An antibody Fv against an ArsR/SmtB family transcription factor

The target is an ArsR/SmtB family transcription factor from Sphingomonadales. Its site is a largely helical, arginine-rich surface that includes a short loop.

Target sequence: MATALDIFRALADATRLRILALLRTMELSVGELAQVLGQSQPRVSRHVKILVDAGLAERRKEGSWVFVALGVADRTGPVLAALDGWDLDGWKGAQGDHWTAADAARLAAVRAD

Starting antibody: VH: QVQLVQSGAEVKKPGSSVKVSCKASGGSISNDLVSWVRQAPGQGLEWMGWIIPAVGDSNYAQKFQGRVIITADESSNTAYMELNSLKSEDTAVYYCAKSTDDDSGYNVDDGFDALEIWGQGTMVTVSS VL: DIVLTQTPLSLPVSLGDQASISCRSSQSVKFSDGDTDFHWYLQKPGQSPKLLIYKVSNRASGVPDRFSGSGSGTDFTLKISRVEAEDLGVYFCSQTDLFARFTFGAGTKLELK

All structures and outcomes here are computed predictions, untested by experiment. Antibody residues are marked HC (heavy chain) or LC (light chain), and unmarked residues belong to the target. Numbering is sequential along each chain.

At the start, CDR-H3 lies against Arg43, Arg46 and His47, the other heavy-chain loops gather around Pro42, and the light chain covers the loop from Gly38 to Ser40. Each step is made on, and compared with, the working design, the best so far.

1. HC valine 55, which rests against Ser45 and Lys49 from CDR-H2, is changed to tryptophan. The ranking is essentially unchanged, and valine stays. The indole hydrogen-bonds to Ser45 and reaches Val48, Arg59, Val66 and Val68, but lost packing around Pro42 may offset this.

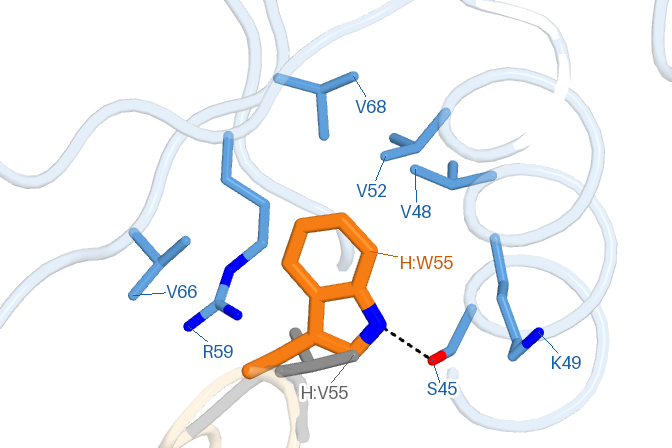
HC valine 55 to tryptophan near Ser45, Arg59 and Val66, with the old side chain gray, the new one orange and target residues blue. Dashes in these pictures mark polar contacts in a single prediction; the discussion ignores those that don't recur across predictions.

2. HC valine 108 to tyrosine is paired with LC aspartate 33 to threonine. The valine, in CDR-H3, sits against Arg43, Arg46 and His47, while the aspartate, in CDR-L1, grazes Leu37, Gly38 and Gln39. The pair ranks about level and is not kept. The pose shifts, placing tyrosine against Ala14, Arg18 and Trp99 and threonine against Arg106, apparently an even trade of contacts.

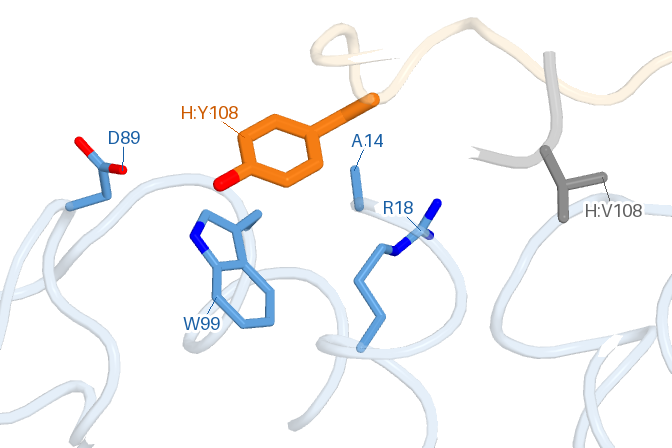
HC valine 108 to tyrosine near Ala14, Arg18 and Trp99, with the old binder laid onto the new pose.

3. HC valine 108 to tryptophan comes with LC serine 32 to tyrosine, at a position that skims Gly38 and Arg106. The calculation shows no clear preference, so the working design stands. Tryptophan keeps Arg46 and His47 but gives up Arg43, and tyrosine lies against Leu37, Gly38 and Arg106. The bulk seems tolerated without being useful.

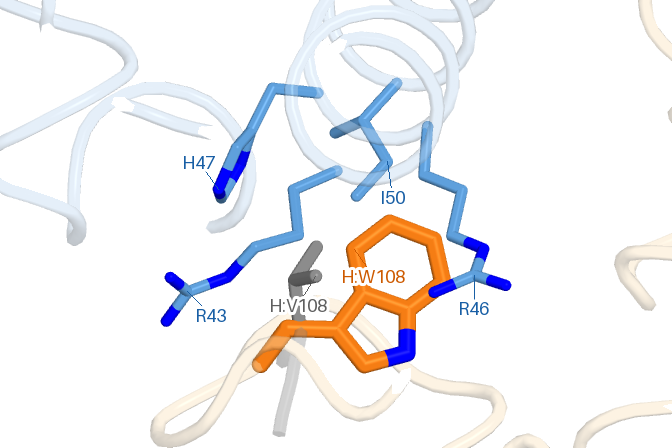
HC valine 108 to tryptophan beside Arg43, Arg46 and His47.

4. The mutations are HC tyrosine 106 to serine and LC aspartate 97 to proline. The tyrosine, in CDR-H3, hydrogen-bonds to Asp6 and contacts Arg9, Ala10 and Ile50; the aspartate, in CDR-L3, only brushes Ser40. This variant is a poorer predicted binder and is dropped. Serine retains just the Arg9 contact and a backbone hydrogen bond to Arg16, and LC Leu98 loses its backbone bond to Gln41. Either the missing ring or proline's constraint on the loop could be responsible.

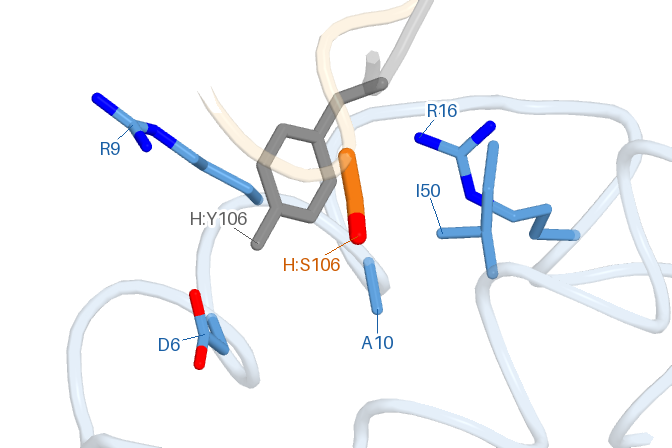
HC tyrosine 106 to serine among Asp6, Arg9, Ala10, Arg16 and Ile50.

5. HC phenylalanine 112, which meets Pro42, Arg43 and Arg46 from CDR-H3, is changed to leucine. The calculation favors the mutation, and it enters the working design. Leucine touches only Arg43, while HC Val55 gains Val66 and LC Asp33 gains Gln39. A smaller side chain may let the antibody settle differently, though other contacts are lost and the balance is unclear.

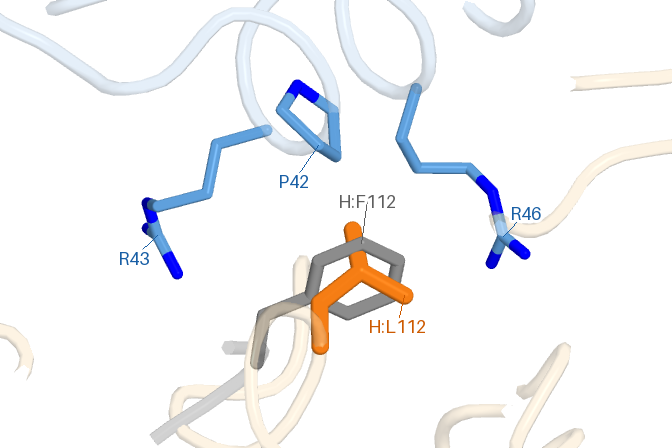
HC phenylalanine 112 to leucine beside Pro42, Arg43 and Arg46.

6. HC aspartate 57 to serine accompanies HC glycine 105 to aspartate. The first position hydrogen-bonds to Gln41 from CDR-H2, and the second grazes Ile50 from CDR-H3. Together they rank worse and are discarded. Both contacts persist, but hydrogen bonds from the HC Asp109 backbone to Arg43 and from HC Asp113 to Ser40 disappear, suggesting a disturbed CDR-H3.

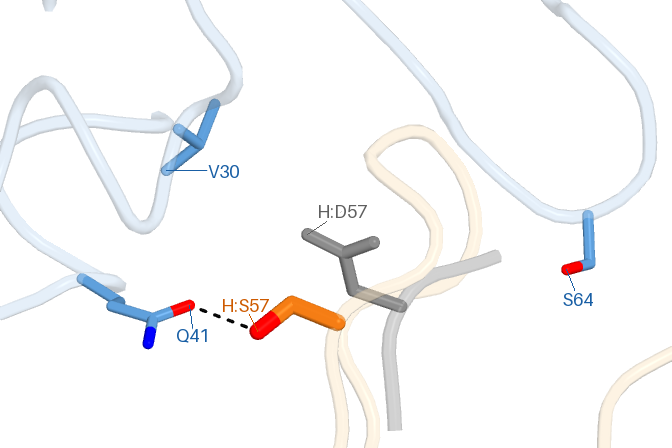
HC aspartate 57 to serine near Val30, Gln41 and Ser64.

7. HC glycine 105, at the edge of Ile50, is changed to leucine alone. The calculation disfavors it, and glycine stays. Leucine adds no firm contact, and the HC Asp109 bond to Arg43 is again lost, although LC Asp35 gains a salt bridge to that arginine. The loop may need glycine's backbone freedom.

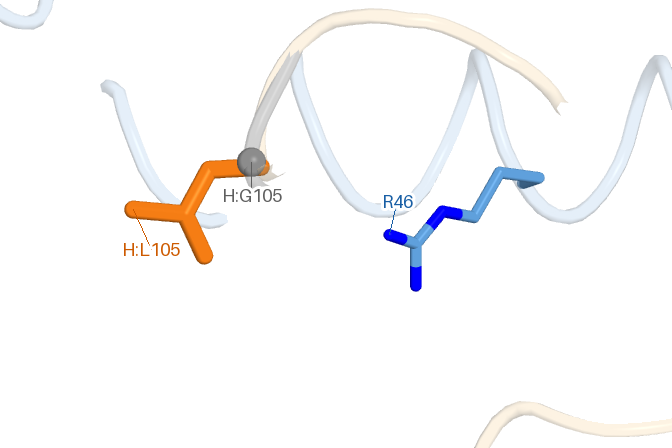
HC glycine 105 to leucine near Arg46.

8. HC aspartate 110 to phenylalanine is combined with HC leucine 112 to threonine. Both old residues engage Arg43, by a salt bridge and by packing respectively. The result ranks worse and is set aside. Phenylalanine finds no lasting partner, threonine merely brushes Arg46, and the HC Asp109 backbone bond goes too. The loosened hold of CDR-H3 on Arg43 is the likely cost.

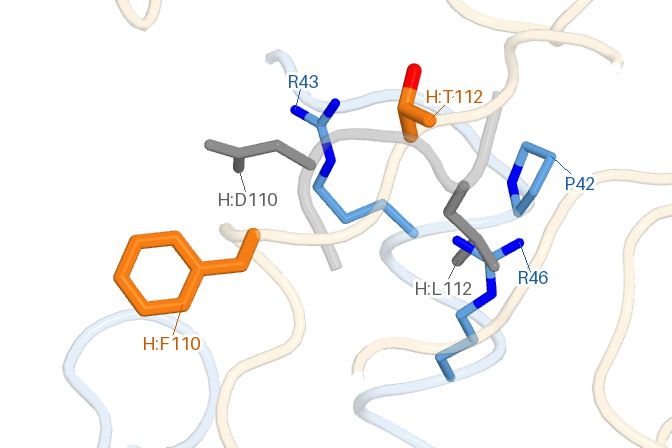
HC aspartate 110 to phenylalanine and HC leucine 112 to threonine, with Pro42, Arg43 and Arg46.

9. HC leucine 33 to proline is tried with LC leucine 98 to isoleucine. The former touches Pro42 from CDR-H1; the latter covers Gly38 and Gln39 and pairs backbone to backbone with Gln41. This is a better predicted binder, and both mutations are carried forward. Those contacts survive, and isoleucine adds Ala34. The added packing or a stiffer CDR-H1 may help, but their effects cannot be separated.

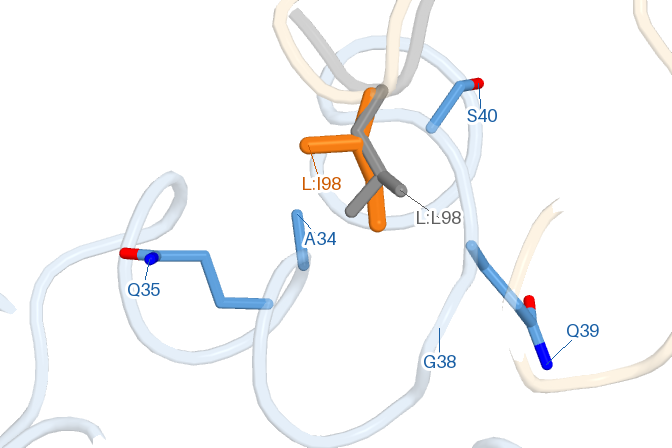
LC leucine 98 to isoleucine beside Ala34, Gly38 and Gln39.

10. LC aspartate 33, now lying against Gly38 and Gln39, is changed to asparagine. The ranking hardly moves, and aspartate remains. The amide hydrogen-bonds to the Gly38 backbone but leaves Gln39, plausibly an even exchange.

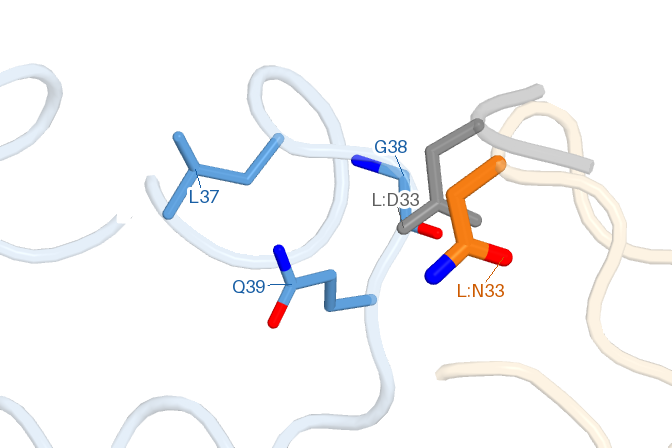
LC aspartate 33 to asparagine beside Leu37, Gly38 and Gln39.

11. HC valine 55, now against Arg59 and Val66, is changed to threonine. Neither favored nor disfavored, the mutation is not adopted. Threonine only skims Ser45 and Arg59, which suggests that valine's packing contributes little.

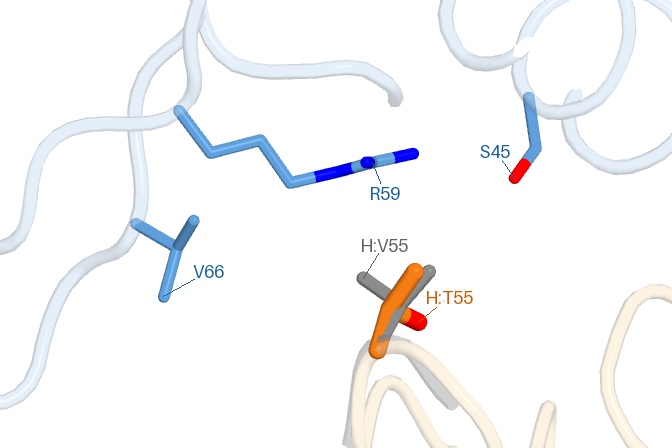
HC valine 55 to threonine near Ser45, Arg59 and Val66.

12. HC valine 108 to isoleucine joins LC phenylalanine 31 to leucine. The valine contacts Arg43, Arg46 and His47, with a backbone hydrogen bond to Arg43, and the phenylalanine rests on Ser40. The pair ranks worse and is rejected. Isoleucine preserves valine's contacts, whereas leucine scarcely reaches Gly38 and Ser40, so the lost ring is the likelier, though unproven, cause.

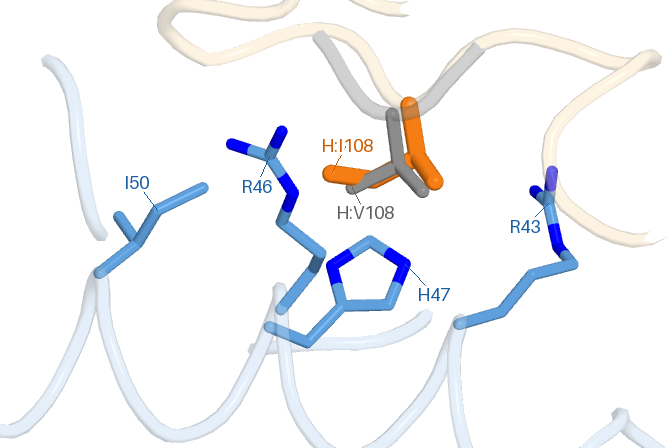
HC valine 108 to isoleucine among Arg43, Arg46, His47 and Ile50.

13. HC aspartate 101 to leucine is made with HC valine 108 to aspartate. The old aspartate grazes Arg46, and the valine occupies its seat on Arg43, Arg46 and His47. A poorer predicted binder results, and neither mutation is kept. Leucine stays peripheral, the new aspartate has no stable contact, and the salt bridge from HC Asp32 to Arg46 and hydrogen bond from HC Tyr106 to Asp6 vanish. Despite its positive charge, this patch probably suits a nonpolar surface better than a carboxylate.

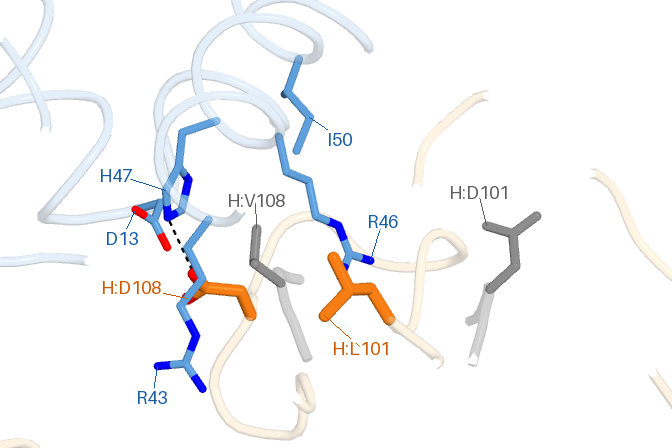
HC aspartate 101 to leucine and HC valine 108 to aspartate, with Asp13, Arg43, Arg46 and His47.

14. HC valine 55 to threonine returns alongside LC threonine 96 to alanine. The valine touches Arg59 and Val66, while the CDR-L3 threonine has no persistent target contact. The calculation favors the pair, which becomes the working design. HC Thr55 rests against Arg59, and LC Ala96 stays off the target. Since the HC mutation alone is neutral in step 11, the alanine or the combination seems to matter, though the contacts do not show why.

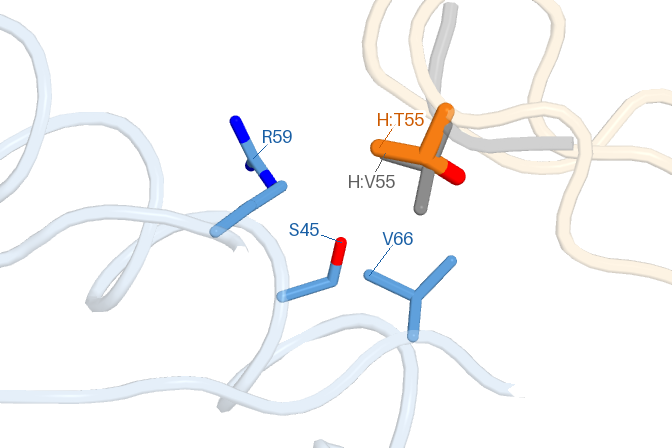
HC valine 55 to threonine beside Ser45, Arg59 and Val66.

The design from step 14 is the best overall. It carries HC Pro33, HC Thr55, HC Leu112, LC Ala96 and LC Ile98 and ranks far better than the start, with moderate confidence in its predicted interface.

Final antibody: VH: QVQLVQSGAEVKKPGSSVKVSCKASGGSISNDPVSWVRQAPGQGLEWMGWIIPATGDSNYAQKFQGRVIITADESSNTAYMELNSLKSEDTAVYYCAKSTDDDSGYNVDDGLDALEIWGQGTMVTVSS VL: DIVLTQTPLSLPVSLGDQASISCRSSQSVKFSDGDTDFHWYLQKPGQSPKLLIYKVSNRASGVPDRFSGSGSGTDFTLKISRVEAEDLGVYFCSQADIFARFTFGAGTKLELK

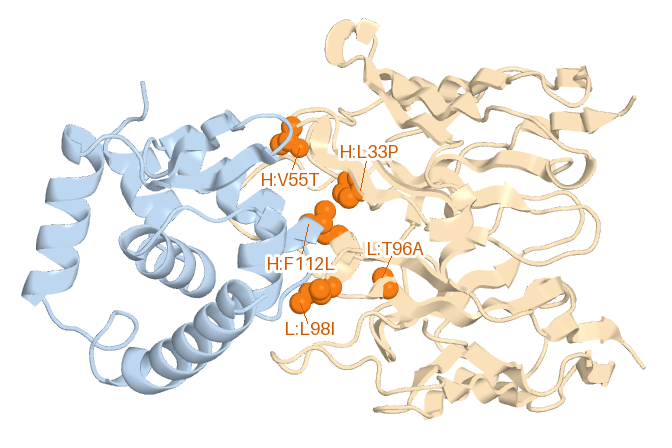
The final complex, with the target pale blue, the binder pale orange and side chains that differ from the start as orange spheres.

The predictions favor a binder that surrounds Arg43 and Arg46 with both charge and packing. HC Asp110 and HC Asp32 supply the respective salt bridges, while HC Val108 and HC Leu112 supply nonpolar surface, with leucine preferred to phenylalanine. HC Tyr106 reaches the helix bearing Asp6, and HC Pro33 meets Pro42. Around the target loop, the favored arrangement has aromatic LC Phe31 and hydrogen-bonding HC Asp113 at Ser40, and branched LC Ile98 with its backbone paired to Gln41. Larger rings at HC 55 and HC 108 bring no evident gain. The predictions argue against replacing HC Gly105 and, on the evidence of paired mutations only, against removing the rings of HC Tyr106 or LC Phe31, placing an acid at HC 108, or stripping CDR-H3 of its contacts with Arg43.